Client: Which surface of the target does the binder cover?

Consultant: Mostly strands and neighbouring loops, where acidic and basic side chains lie among hydrophobic ones. The target is an Hsp20/alpha crystallin family protein from a Chloroflexota bacterium.

Client: Here is the target sequence: MLLRSNRLFSFTQYVAWQPPTDVYETEDGLVVQVEIAGMRDGDLQVSLEDRLLVISGVRDDPAAERRAYHQMEIRSGEFRIELEIPIPVDARGIEAQYEDGFLRVILKRPVVVRVALSESE

And the starting design, a helical minibinder of 93 residues: GKKLSEEERKERLREIRKDILKALAIALDIAETSKNPEEVLKRVEEKEKEYRDNQNYQQGFKQAKIWLNILKDFEYLKKEFKEMFERLKKRVQ

Consultant: Every structure and binding effect here is computed, not measured, and may be mistaken. Each variant is built on the current lead, the best design so far, and compared with it.

Client: What would you expect Leu13Arg + Arg87Lys to do to binding? The binder's Leu13 grazes target Val15 and Arg80, while its Arg87 forms a salt bridge with target Glu84, near target Arg51.

Consultant: Probably nothing, so the starting design stays. Lysine keeps the positive charge, which may help, but the variant's placement is too uncertain to tell.

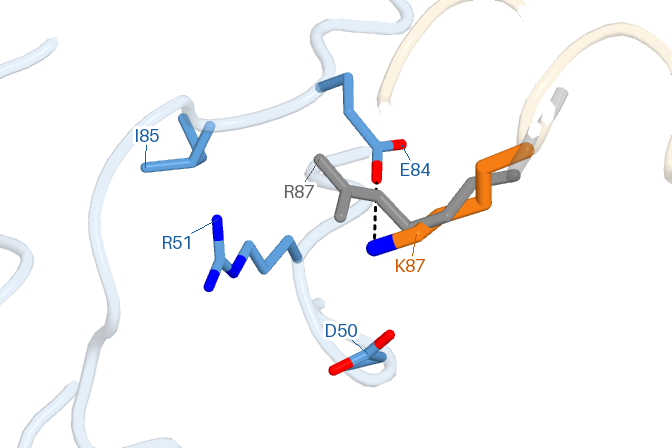
Arg87Lys near target Asp50, Arg51 and Glu84, with the old side chain gray, the new one orange and target residues blue. Only one of the repeated predictions is pictured each time, with dashes for its possible hydrogen bonds; the text counts only contacts that most of the models share.

Client: What affinity change is expected for Arg17Tyr? The binder's Arg17 pairs with target Glu82, close to target Arg80.

Consultant: A predicted decrease, with no reliable pose. Tyrosine cannot form the salt bridge, and that loss plausibly outweighs any relief from repulsion by the target's arginine.

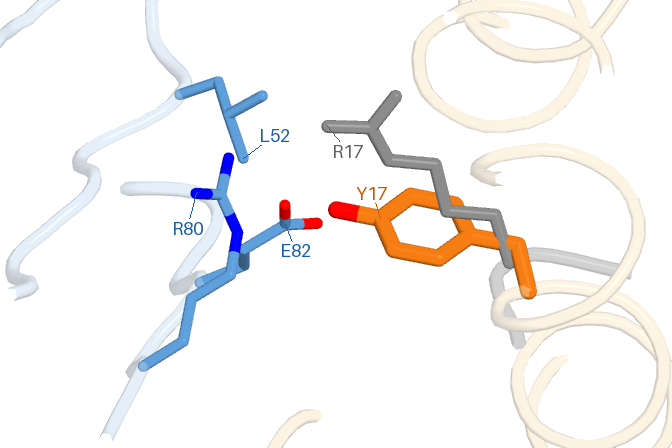
Arg17Tyr laid onto the earlier design's pose, near target Leu52, Arg80 and Glu82.

Client: Suppose Leu13Glu + Arg87Tyr were introduced, replacing the light touch on target Val15 and Arg80 and the bridge to target Glu84. What would happen?

Consultant: Binding would probably weaken. The binder's position is unresolved. Losing the positive charge beside target Glu84 could be responsible, but so could the added glutamate.

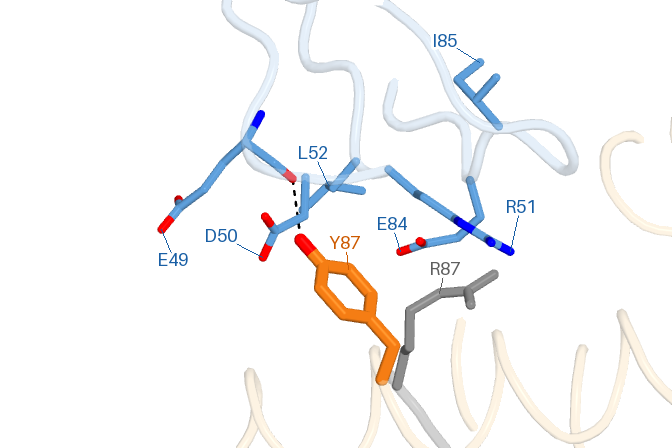
Arg87Tyr near target Asp50, Arg51 and Glu84.

Client: What should Ile70Leu + Glu80Asn do? The binder's Ile70 rests against target Leu30 and Pro86, and its Glu80 pairs with target Arg51.

Consultant: Probably nothing to binding strength, though the pose shifts. Leu70 keeps those hydrophobic partners and reaches target Glu25, Asn80 only brushes target Pro86, and binder Ile66 gains target Leu83. The extra packing may offset the lost salt bridge. The lead is unchanged.

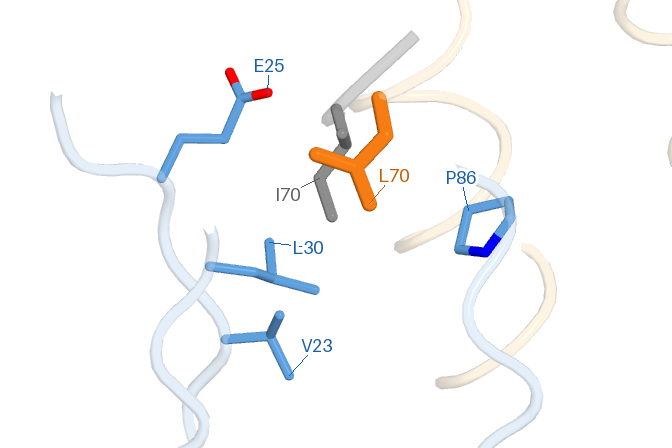
Ile70Leu near target Val23, Glu25, Leu30 and Pro86.

Client: What is the expected change for Leu71Ala + Lys72Tyr? In this binder loop, Leu71 lies against target Pro86 and Lys72 skims target Glu25.

Consultant: A decrease, and the model cannot settle on a pose. Alanine may be too small to cover the proline ring, although the lysine's charge disappears too.

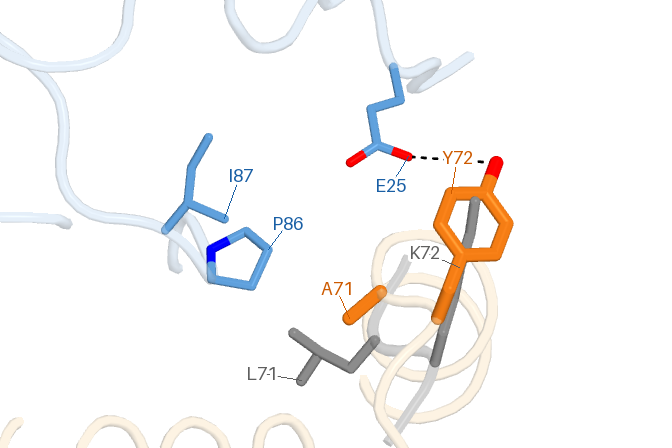
Leu71Ala and Lys72Tyr near target Glu25, Pro86 and Ile87.

Client: Suppose Glu80Asn came alone, replacing the partner of target Arg51. What then?

Consultant: Probably little change at all, so it is not kept. The pose is doubtful, but both asparagine variants suggest that this salt bridge is dispensable.

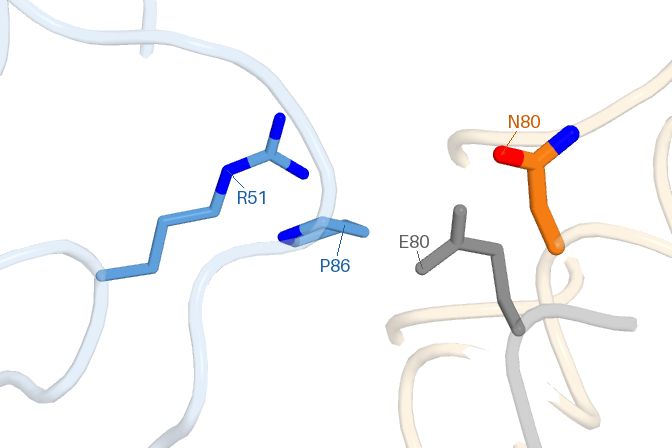
Glu80Asn near target Arg51 and Pro86.

Client: What would you expect of Leu88Glu? The binder's Leu88 has only slight contact with target Glu84.

Consultant: It probably strengthens binding, and becomes the current lead. Glu88 sits near target Glu82 and Glu84, where like charges should repel, so its own contacts do not explain the gain. The benefit may be indirect: binder Ile70 now reaches target Glu25, and binder Arg91 hydrogen-bonds to the backbone of target Asp50.

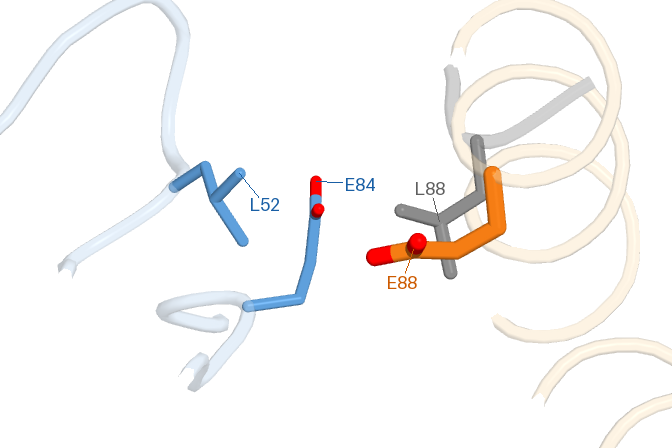
Leu88Glu near target Leu52 and Glu84.

Client: What is the expected change for Arg12Lys + Arg91Lys? The binder's Arg12 leans on target Val15. Its Arg91 meets the target's Asp50 backbone, Leu52 and Glu84.

Consultant: A large predicted decrease, with no dependable pose. Both charges survive, so arginine's shape may matter: its flat guanidinium group can pack and donate hydrogen bonds in several directions. Either swap could be responsible.

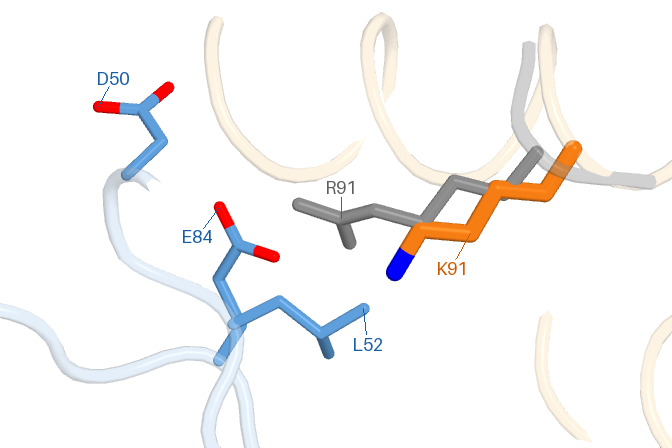
Arg91Lys near target Asp50, Leu52 and Glu84.

Client: Suppose we introduce Glu80Ile + Arg91Phe. The binder's Glu80 now only grazes target Arg51, while Arg91 has the contacts just described.

Consultant: Binding would probably weaken sharply, and no clear placement emerges. Phenylalanine might suit target Leu52, but its ring offers neither a hydrogen bond nor a salt bridge. That is a likely cause, though the isoleucine may contribute.

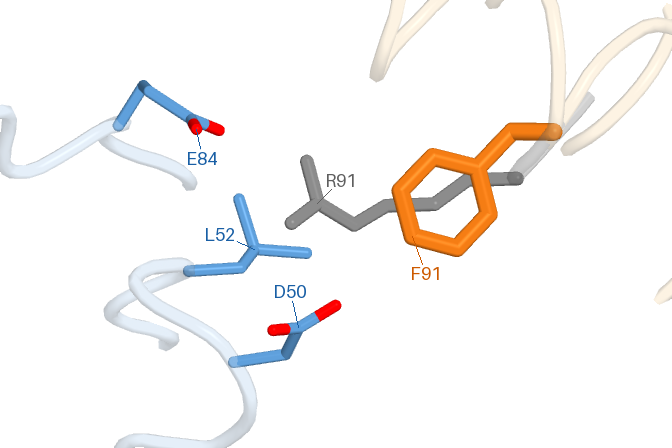
Arg91Phe near target Asp50, Leu52 and Glu84.

Client: What would Gln63Glu + Arg91Val do? Besides replacing Arg91, it changes a glutamine that lies against target Leu83 and Glu84 and hydrogen-bonds to the latter's backbone.

Consultant: Probably weaken binding greatly, with the pose left uncertain. Glutamate loses the amide's hydrogen-bond donor and brings negative charge to an acidic strand, while valine lacks arginine's reach and charge. Both plausibly hurt.

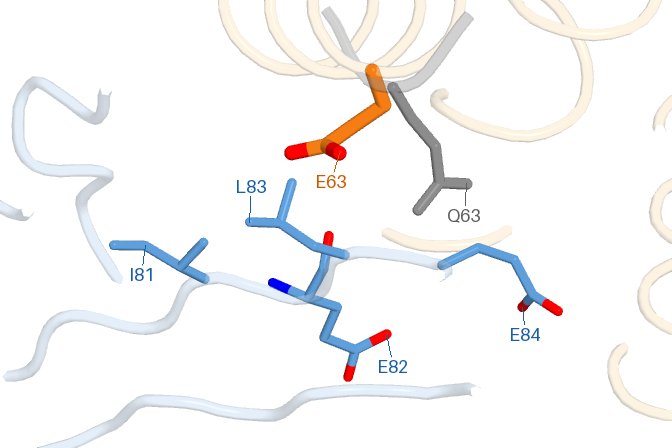
Gln63Glu laid onto the earlier design's pose, near target Glu82, Leu83 and Glu84.

Client: What change is expected for Leu71Phe + Glu88Asn? The binder's Leu71 covers target Pro86, and its Glu88 is near target Glu82 and Glu84.

Consultant: None to speak of, so the lead stands. Phe71 still covers the proline, and Asn88 hydrogen-bonds to target Glu84. Losses elsewhere may cancel that gain: binder Ile16 leaves target Val15, Gln63 leaves target Leu83, and Trp67 loses its bond to the target's Glu84 backbone.

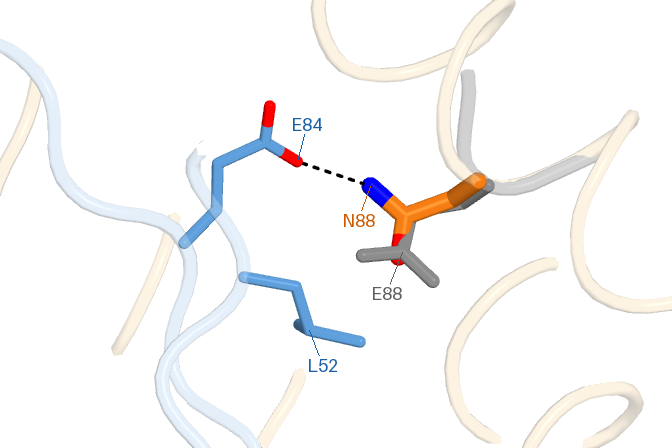
Glu88Asn near target Leu52 and Glu84.

Client: Suppose we introduce Asp19Glu + Trp67Tyr. The binder's Asp19 has no lasting target contact. Its Trp67 lies across target Glu84, Ile85 and Pro86, bonding to the Glu84 backbone.

Consultant: Binding would likely improve greatly, and this becomes the current lead. Tyr67 keeps the packing and hydrogen-bonds to target Glu84, while binder Ile66 gains target Pro86. A smaller ring with a hydroxyl may fit this partly polar patch better. Glu19 makes no steady contact, but its share cannot be separated out.

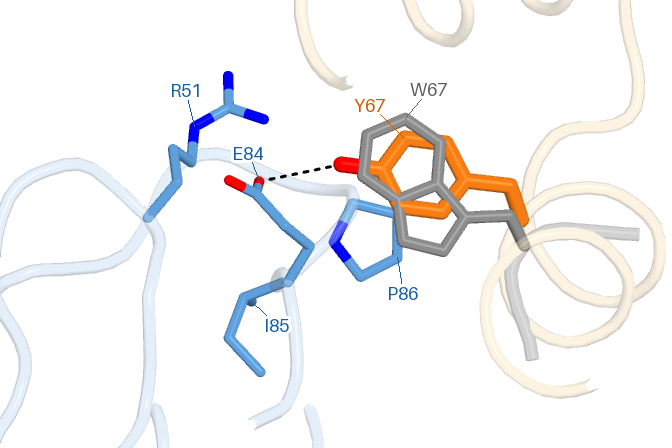
Trp67Tyr near target Arg51, Glu84, Ile85 and Pro86.

Client: What would you expect of Ala25Gly + Asn69Ala? The binder's Ala25 has no steady target partner, and its Asn69 just brushes target Glu25.

Consultant: They probably strengthen binding, and both carry forward into a new lead. Gly25 remains out of contact and Ala69 still only brushes that glutamate. Binder Arg87 gains packing against target Asp50, while Ile66 loses target Pro86. The helices may settle differently, but the contacts give no clear explanation.

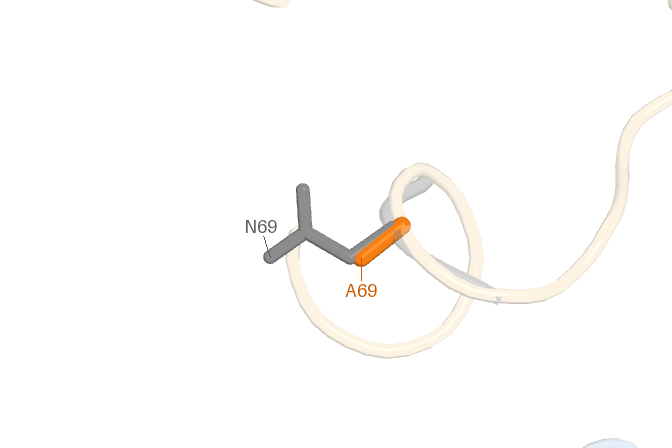
Asn69Ala, with no target residue close enough to be drawn.

Client: What is the expected change for Arg9Phe + Arg17Lys? These binder arginines form salt bridges with target Glu78 and Glu82, respectively.

Consultant: A large predicted decrease, without a trustworthy pose. Phenylalanine cannot pair with a glutamate, and the shorter lysine may pair less well. Together they could loosen the first helix's hold.

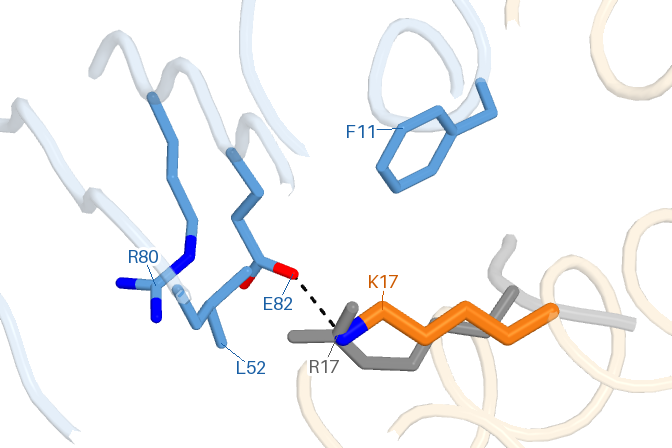
Arg17Lys near target Phe11, Leu52, Arg80 and Glu82.

Client: Suppose Gln63Arg + Arg91Tyr were introduced. The old side chains bond to the target backbone at Glu84 and Asp50, respectively, and Arg91 also pairs with target Glu84.

Consultant: Binding would probably weaken a great deal. Arg63 gains a salt bridge with target Glu82 but loses the backbone bond and target Leu83. Tyr91 keeps only target Leu52. Binder Ile66 picks up target Val23 and Pro86, while Arg87 leaves target Asp50. The new contacts apparently cannot replace the lost ones.

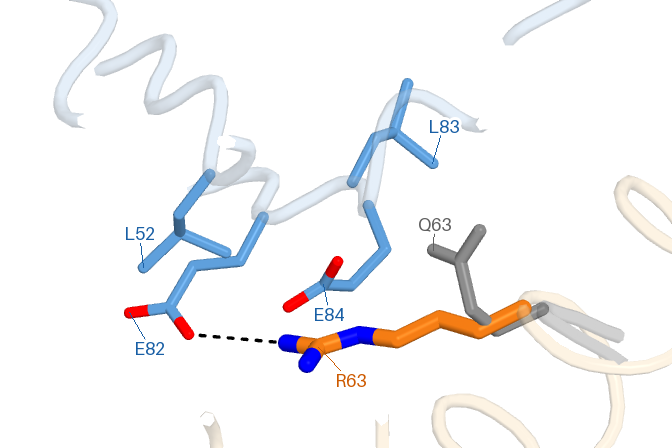
Gln63Arg near target Leu52, Glu82, Leu83 and Glu84.

Client: What would Glu19Tyr + Gln59Asn do? The binder's Glu19 has no steady contact, and its Gln59 now hydrogen-bonds to the backbone of target Glu82.

Consultant: Probably nothing, and the lead stays. Tyr19 finds no lasting partner either. Asn59 bonds to target Gln18 instead, and binder Arg9 gains a hydrogen bond to target Tyr14, so the new bonds may compensate for the old.

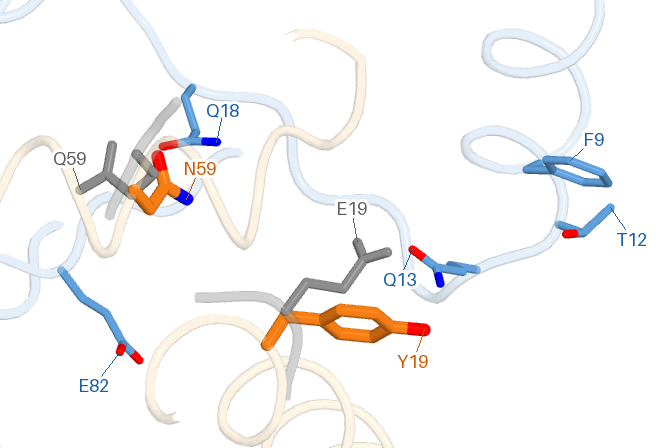
Glu19Tyr and Gln59Asn, with target Phe9, Gln13, Gln18 and Glu82.

Client: What change is expected for Arg87Ala + Arg91Tyr? Both binder arginines pair with target Glu84. Arg87 also lies against target Asp50 and Arg51, and Arg91 meets target Asp50 and Leu52.

Consultant: A large predicted decrease, and the binder cannot be placed reliably. Removing both positive charges probably leaves target Glu84 poorly compensated, especially with binder Glu88 nearby.

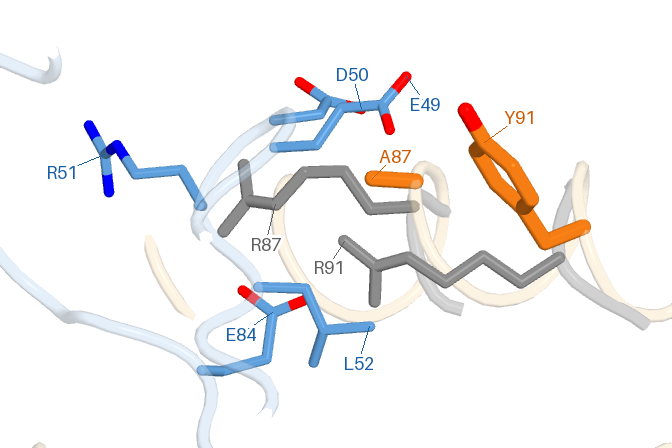
Arg87Ala and Arg91Tyr laid onto the earlier design's pose, near target Asp50, Arg51, Leu52 and Glu84.

Client: Suppose we introduce Asn56Gln + Met84Lys. The binder's Asn56 grazes target Gln13, and its Met84 rests against the target's Glu84.

Consultant: Binding would probably weaken sharply, with no convincing pose. Lysine beside glutamate looks attractive, but it may sacrifice methionine's nonpolar packing and crowd the binder's nearby arginines with positive charge. The glutamine could also contribute.

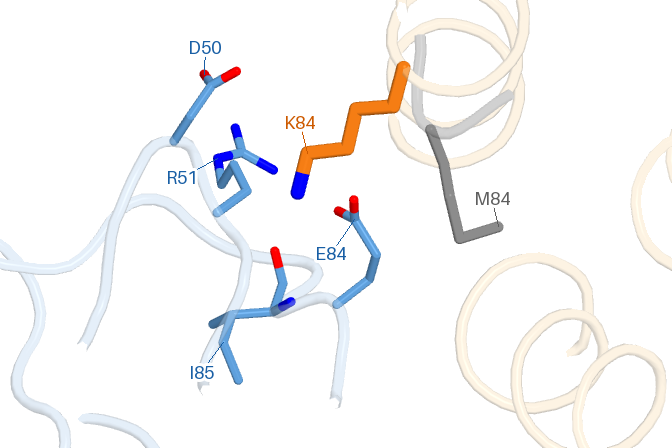
Met84Lys laid onto the earlier design's pose, near target Asp50, Arg51, Glu84 and Ile85.

Client: What would you expect of Arg17Glu + Leu71Met? The binder's Arg17 pairs with target Glu82 near target Arg80, and its Leu71 covers target Pro86.

Consultant: They probably weaken binding greatly. The binder adopts a different pose, with Glu17 just touching target Arg7 and Phe9, and Met71 lying against target Glu25 with a backbone hydrogen bond. Repulsion between the new glutamate and target Glu82 may drive the move, though the methionine's role is not isolated.

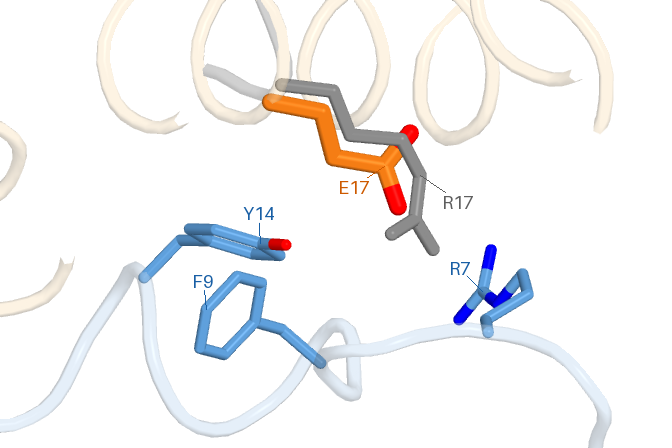
Arg17Glu, with the old binder laid onto the new pose, near target Arg7, Phe9 and Tyr14.

Client: Which design comes out best overall?

Consultant: The one carrying Asp19Glu + Ala25Gly + Trp67Tyr + Asn69Ala + Leu88Glu. It is predicted to bind far better than the start, with a confidently modelled interface.

Its sequence is: GKKLSEEERKERLREIRKEILKALGIALDIAETSKNPEEVLKRVEEKEKEYRDNQNYQQGFKQAKIYLAILKDFEYLKKEFKEMFEREKKRVQ

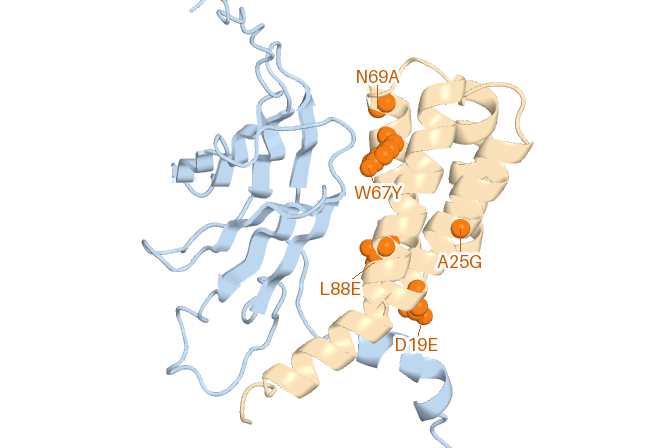
The whole final complex, with the target pale blue, the binder pale orange and side chains that differ from the start as orange spheres.

Client: So what does this target want from a binder?

Consultant: The predictions favor arginines facing its acidic strand: binder Arg9 at target Glu78, Arg17 at target Glu82, and Arg87 and Arg91 at target Glu84. Every variant replacing Arg17 or Arg91 is predicted to bind worse, although only Arg17Tyr isolates one swap.

They also favor a neutral amide, binder Gln63, against the target's Glu84 backbone, and a hydrogen-bonding aromatic, Tyr67, across target Glu84 to Pro86. Hydrophobic side chains complete the fit: binder Ile70 and Leu71 around target Pro86, Ile16 on target Val15, and Met84 against target Glu84. At binder position 88, glutamate is favored over leucine, and asparagine may serve too. Binder positions 19, 59 and 80 appear more tolerant.

With the caution that most swaps come in pairs, the predictions argue against trading those arginines even for lysine at positions 17 and 91, putting either charge at binder position 63, placing lysine at 84, or shrinking Leu71 to alanine.